Designing a minibinder against a bacterial phosphoesterase

Target, a bacterial phosphoesterase: MRIGIISDTHGSSTAFRKALEILGQCDIILHAGDVLYHGPRNPLPEGYNPKELSEIINSVQTPMLISAGNCDAPIDQMLISVPLLSPYSMLCFDGKKLLLTHGHDMEEKALEELAMKWKVDIVVTGHTHVKDIKILPGLLHVNPGSCSLPKDGIPSVALIDGKEVHLIDLNTGQSIKSANLD

Starting binder: MSKRLEIVKFPVKSDEDGKIAYYLIINVKKKEVEALDINGNPLPEEQEKEALDLFEKHYRKFFD

In silico complex, binder last:
Amino acid sequence: MRIGIISDTHGSSTAFRKALEILGQCDIILHAGDVLYHGPRNPLPEGYNPKELSEIINSVQTPMLISAGNCDAPIDQMLISVPLLSPYSMLCFDGKKLLLTHGHDMEEKALEELAMKWKVDIVVTGHTHVKDIKILPGLLHVNPGSCSLPKDGIPSVALIDGKEVHLIDLNTGQSIKSANLD
Amino acid sequence: MSKRLEIVKFPVKSDEDGKIAYYLIINVKKKEVEALDINGNPLPEEQEKEALDLFEKHYRKFFD
């Protein structure tokens, strides 16, 4: 099972293309939100082209789930064929549970406590533009970072490959942090 | 193929008030789809048709 995880594209078509290239073939792609609009607090990312980005997303053959972020506007749904979902999505795969949400509506600790209460194995968020794999009792909290506007300096994606979770540096294509789901 | 994906579940919001109108439950393993209200009850026929049309348009490829 390969799950590609992308977040906080903020309208960069070039960053999204690079993310897809680095991830390769996946069984599903998750987008944790902030898809088309750069947002009033952000600079324009390199390759900012929301119309082209929407066309690429609509052309993706791999099944996709997209979480709605705080920068996603209702009008963006007119361009993107895949619904922007909120407050969360749930996936079950290989006996594991994954919770997908952008993470802007709830404090991180509260979200992690909810995920543990619901016996979720992995929670995926975006929003912060800071990539991490946080290991908690019975839970991995994964943030893929931003592929276009990294606040930690390295554009990135996350990948679940079998039982391994990776943060991948988009500039090098190399895994820079990993953890196991078991 | 992608037979390890078992279930995908998410809320669908009403355009009118932004509240959760129903849940779409995609059983990838069984190739079945179900739409249930917030109490877990079946939807009215017309709303169920809209939910199934949403699945066909955007999510059918989960069964491929």

All structures and binding changes described here are computational predictions, not experimental observations.

1. The first mutant changes the binder's L to A at position 5, K to R at position 13 and Y to W at position 23. Predicted affinity falls sharply, and the model cannot place the binder reliably. In the starting design, loop residue L5 rests against target M1 and L91, K13 hydrogen-bonds to target S86, and Y23 only grazes target Y88. Alanine may be too short to replace leucine, but the three effects cannot be separated. The starting design is kept.

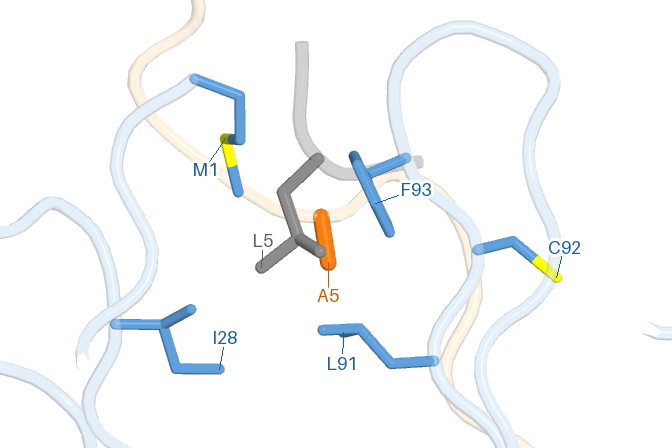
L to A at binder position 5 near target M1, I28 and L91, with the old side chain gray, the new one orange and target residues blue. In every panel, a dashed line is a polar contact in that particular model; some don't hold up in repeat predictions, and the text doesn't count them.

2. Substituting R to G at position 4 is predicted to be beneficial. The arginine, in the binder's opening loop, only brushes target M1, F93 and D94, whereas the glycine forms a backbone-to-backbone hydrogen bond with D94. Glycine's flexibility probably lets the chain reach this partner. Although binder Y59 loses contact with target L65, this mutant becomes the best design so far.

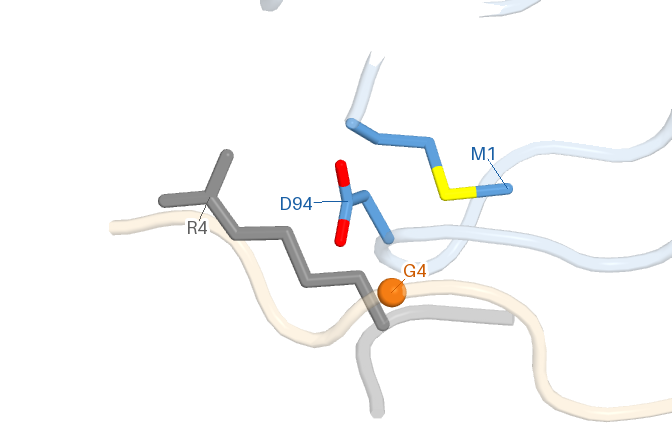
R to G at binder position 4, with target M1 and D94.

3. With K to R at position 9, F to H at position 10 and Y to L at position 59, predicted affinity drops steeply and no dependable binding arrangement emerges. Beforehand, K9 in the binder's first strand pairs its backbone with target M90, F10 lies against target L65, L85 and S89, and Y59 in the helix touches target P83. A polar histidine may suit the two leucines poorly, though it is not tested alone. None of the substitutions is kept.

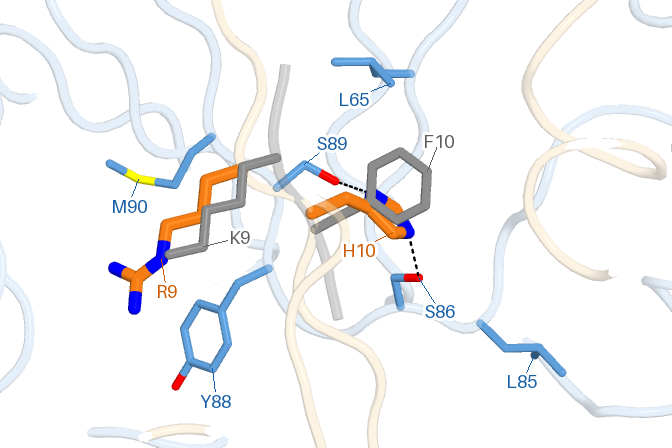
F to H at binder position 10 and K to R at position 9, with target L65, L85, S89 and M90.

4. This mutant combines E to N at position 6, P to V at position 11 and H to W at position 58. It is predicted to be strongly deleterious and is dropped. Binder E6 pairs with the backbone of target C92, lies against C92 and F93, and hydrogen-bonds to the backbone of D94 and G95; N6 holds none of these contacts. V11 meets target Y88 instead of P87, and W58 trades a hydrogen bond to the target's S81 backbone for one to M64. The binder shifts, and G4 loses its bond to target D94. The new contacts apparently cannot make up for loosening this end of the strand.

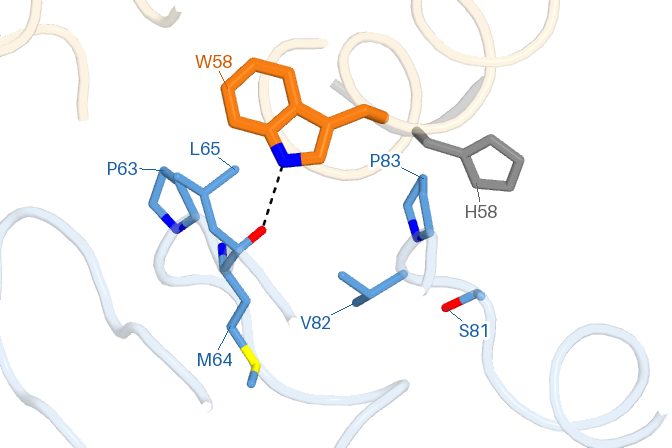
H to W at binder position 58, with target M64, L65, S81 and P83.

5. Predicted affinity rises with K to P at position 3, K to I at position 9 and F to V at position 10. P3 lightly touches target M1 and D27, where lysine had no lasting contact. I9 keeps the backbone bond to target M90, V10 retains only L85 of phenylalanine's partners, and binder P11 gains target Y88. Isoleucine and valine both favor strand conformations, which may steady the pairing, but no single substitution can be credited. All three enter the best design so far.

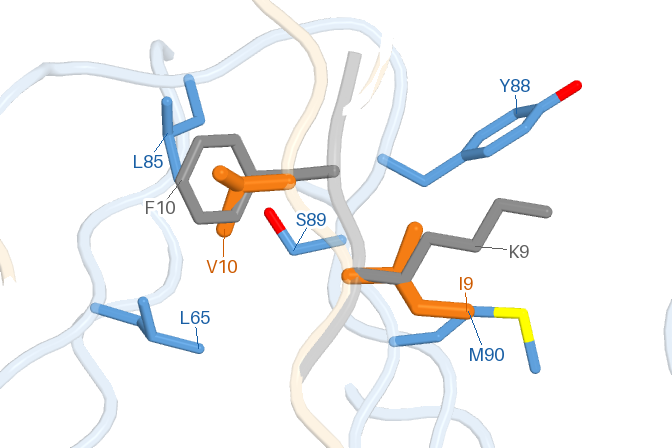
F to V at binder position 10 and K to I at position 9, with target L65, L85, Y88 and M90.

6. Next come M to H at position 1, P to I at position 11 and K to R at position 61. Together they cause a large fall in predicted affinity, leaving the binder's placement uncertain. Binder M1 has no stable contact to lose, while K61 hydrogen-bonds to the backbone of target V60 and touches P63. Binder P11 nestles against target L85, S86, P87 and Y88, so losing its compact, rigid ring is one plausible cause. The mutant is set aside.

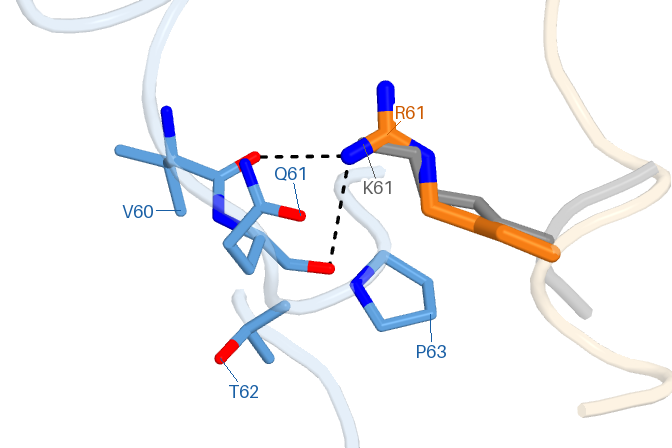
K to R at binder position 61, with target V60, Q61, T62 and P63.

7. A mutant carrying M to Q at position 1, K to R at position 13 and Y to N at position 59 is predicted to be highly deleterious and is not retained. Position 1 still makes no lasting contact. R13 keeps lysine's interactions with target S86 and adds a bond to its backbone, but N59 hardly reaches target P83, against which tyrosine rested. Aromatic rings sit well against proline, so that loss is the most visible suspect, although it is not isolated.

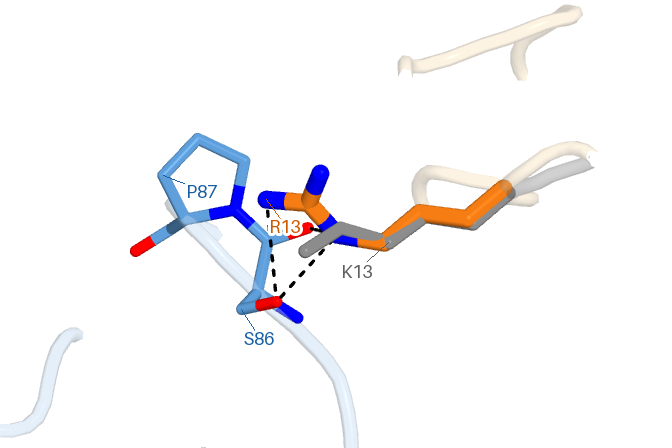
K to R at binder position 13, with target S86 and P87.

8. On its own, F to R at position 62 makes predicted affinity fall sharply, and the model finds no reliable complex. From the binder's helix, F62 fits against target I28, P63 and L65, all nonpolar. Arginine would bring a charge into this hydrophobic patch, which is likely to be costly. Phenylalanine stays.

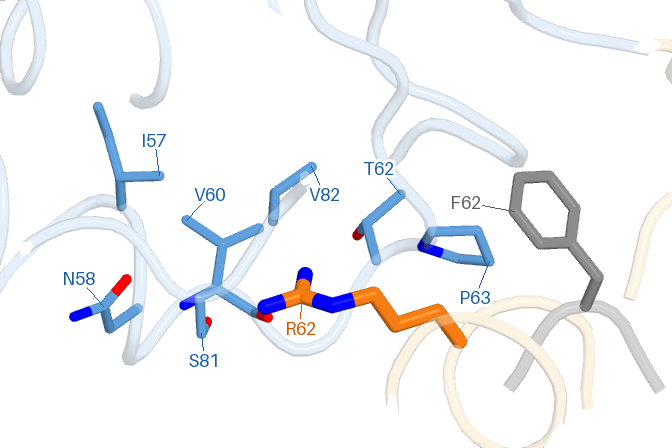
F to R at binder position 62, overlaid on the earlier design's pose, with target N58, V60, P63 and V82.

9. Tested alone, K to R at position 61 is predicted to be neutral. Arginine preserves the hydrogen bond to the target's V60 backbone and the contact with P63, and adds a bond to the backbone of Q61 without evident benefit. Either long, basic side chain seems to serve, and lysine is retained. This points to the substitutions at positions 1 and 11 as the likelier source of the loss in mutant 6.

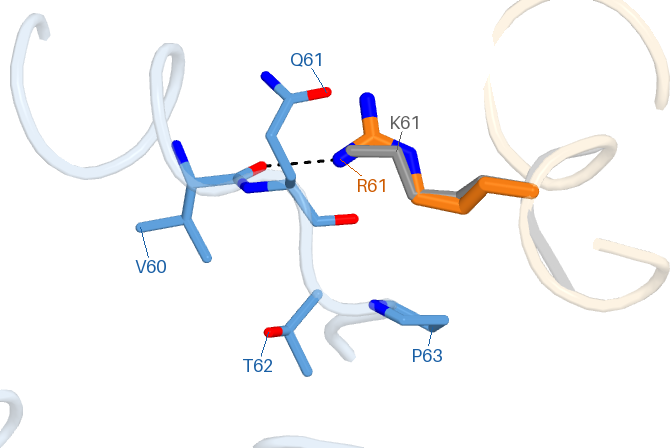
K to R at binder position 61, beside target V60, Q61 and P63.

10. Predicted affinity is essentially unchanged by I to Y at position 7. Both residues pair with the backbone of target C92 and lie against that residue. The main chain probably does most of the work at this strand position, so a larger ring adds little. The best design so far keeps isoleucine.

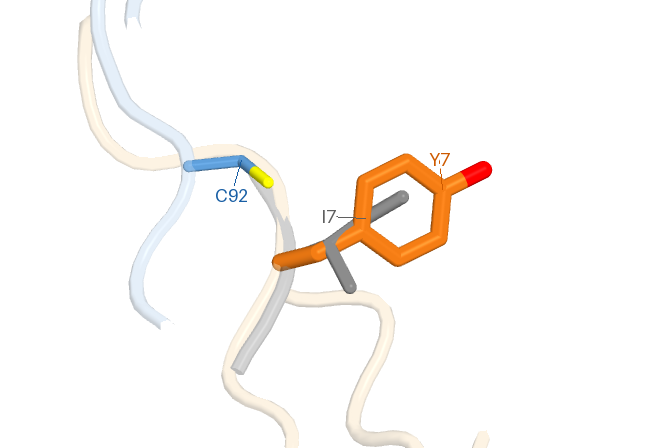
I to Y at binder position 7, with target C92.

11. The substitution F to H at position 62 is predicted to be strongly deleterious, with no trustworthy placement of the binder. Histidine keeps a flat ring, but it is smaller and more polar than the phenylalanine that covers target I28, P63 and L65. Taken with mutant 8, this suggests that the patch needs a hydrophobic partner and that a ring alone is not enough. F62 is again retained.

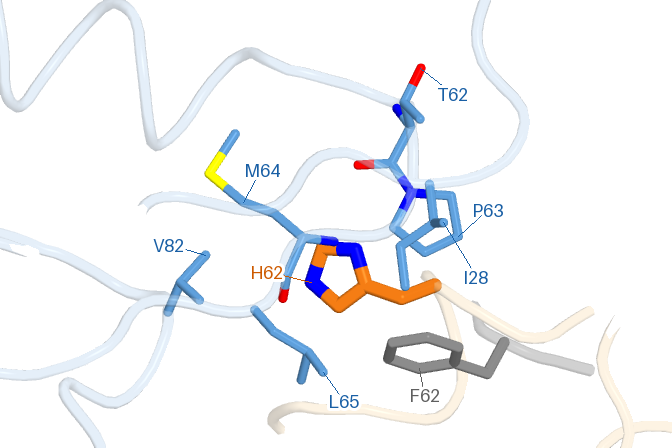
F to H at binder position 62, overlaid on the earlier design's pose, with target I28, P63 and L65.

12. Three aromatic residues enter together: L to Y at position 5, I to F at position 9 and V to Y at position 10. Predicted affinity falls a long way, and the binding arrangement becomes uncertain. The original residues contact target M1 and L91, the M90 backbone, and L85, respectively. The rings may crowd the strand, although position 10 accommodated phenylalanine earlier, so bulk there is an incomplete explanation. The mutant is discarded.

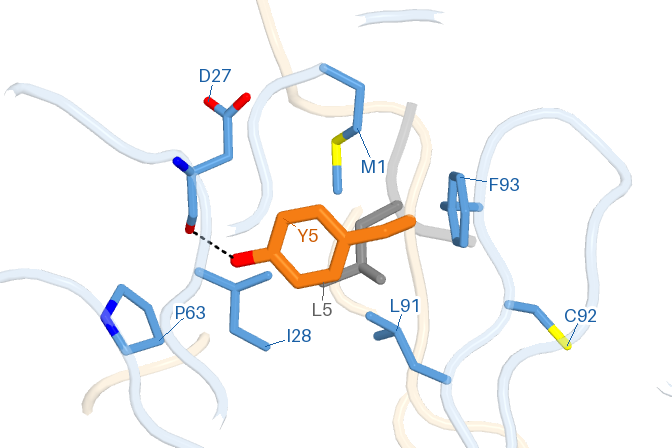
L to Y at binder position 5, with target M1, I28 and L91.

13. Combining E to W at position 6, I to V at position 7 and H to M at position 58 brings a steep decline in predicted affinity, and the model cannot settle on a complex. Tryptophan could hardly reproduce the bonds from binder E6 to the backbone of target D94 and G95. That seems a likelier cause than the mild change beside target C92, though losing the bond from binder H58 to target S81 may also contribute. Nothing is carried forward.

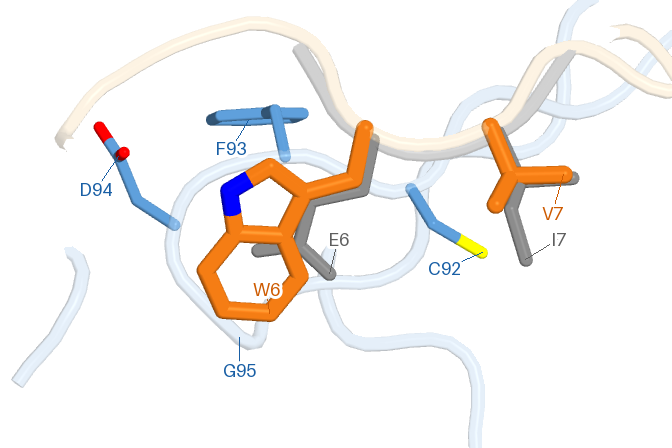
E to W at binder position 6 and I to V at position 7, with target C92, F93, D94 and G95.

14. The substitutions V to A at position 8, K to L at position 13 and F to R at position 62 are together predicted to be severely deleterious. The binder again has no dependable placement. Alanine shortens a side chain that touches target L65, and leucine cannot copy lysine's hydrogen bond to target S86. However, arginine at position 62 produces this outcome by itself, so the mutant says little about the other two positions. It is not kept.

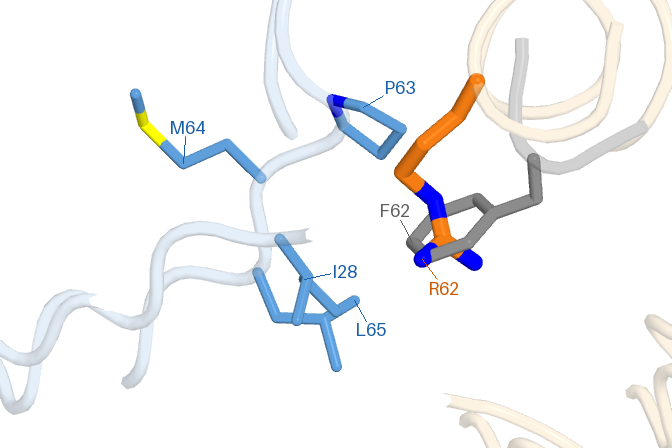
F to R at binder position 62, overlaid on the earlier design's pose, with target I28, P63, M64 and L65.

15. With E to D at position 6 alone, predicted affinity falls. Aspartate maintains the backbone pairing and contact with target C92 but loses F93 and the hydrogen bonds to D94 and G95. A new bond between binder Y23 and target Y88 does not compensate. Since the charge is the same, glutamate's extra methylene probably supplies the reach needed for that target loop. E6 remains.

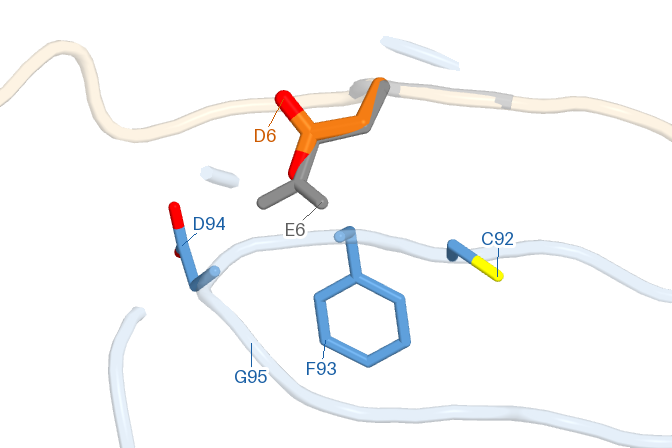
E to D at binder position 6, with target C92, F93, D94 and G95.

16. This mutant has I to M at position 7, V to M at position 10 and H to G at position 58. Predicted affinity rises sharply. M7 keeps only the backbone bond to target C92, while M10 reaches target S89 as well as L85. G58 gives up histidine's bond to target S81 and only skims S81, V82 and P83. Elsewhere, binder L54 gains target P83, K57 gains S81 and L5 gains I28, while binder I20 loses P87. Removing the histidine may let the helix settle closer, and flexible methionine may fit better at position 10, but their contributions are not separated. This becomes the best design so far.

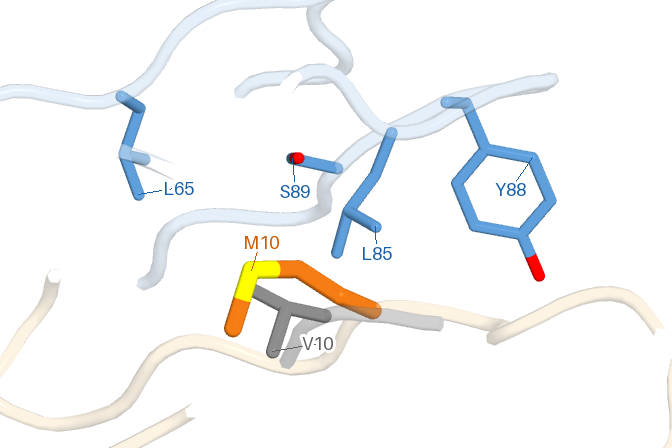
V to M at binder position 10, with target L65, L85, Y88 and S89.

17. Changing K to Y at position 13 is predicted to be strongly deleterious. Lysine lies against target S86, whereas tyrosine moves to P87. Binder M10 and P11 pick up interactions with target S86, but M10 loses target L85 and binder L5 loses target I28. The ring seems to displace the strand from its hydrophobic contacts, so lysine is kept.

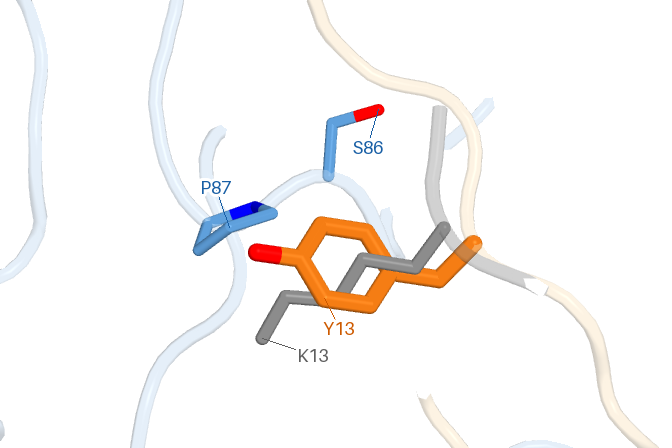
K to Y at binder position 13, with target S86 and P87.

The best design overall is mutant 16, with a predicted affinity far above that of the starting design and a confidently modelled interface. It carries P3, G4, M7, I9, M10 and G58.

Final binder: MSPGLEMVIMPVKSDEDGKIAYYLIINVKKKEVEALDINGNPLPEEQEKEALDLFEKGYRKFFD

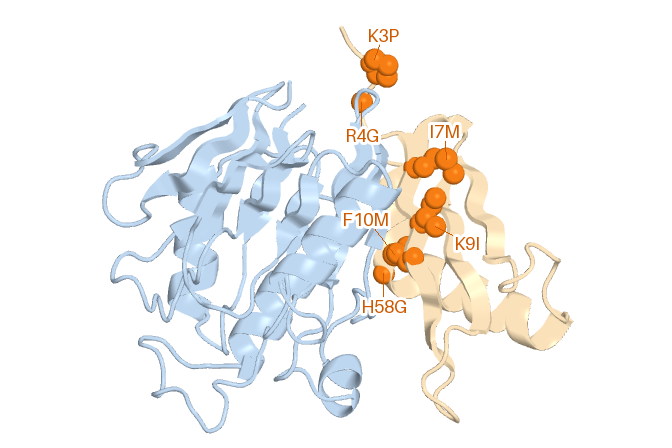
The final complex, with the target pale blue, the binder pale orange and side chains that differ from the start as orange spheres.

For this target, the predictions favor a binder strand that pairs with the target's backbone, with binder positions 6 and 7 meeting C92 and position 9 meeting M90. Glycine at position 4 extends the pairing to target D94. Position 7 tolerates several side chains, but position 6 favors glutamate, which reaches the backbone of target D94 and G95 where aspartate falls short.

Around the strand, the predictions favor nonpolar side chains: binder L5 against target M1, I28 and L91, V8 against L65, M10 against L85 and S89, and P11 against P87 and Y88. Support for these comes from contacts and combined substitutions. At position 13, lysine beside target S86 is clearly preferred to tyrosine.

On the binder's helix, the strongest preference is for F62 against target I28, P63 and L65. Binder Y59 covers target L65 and P83, and either lysine or arginine at position 61 can bond to the target's V60 backbone. Glycine at position 58 accompanies the largest predicted gain, with binder L54 and K57 meeting target P83 and S81, though it is never tested alone. The changes the predictions most clearly advise against are a charged or polar residue at position 62, a shorter side chain at position 6 and tyrosine at position 13.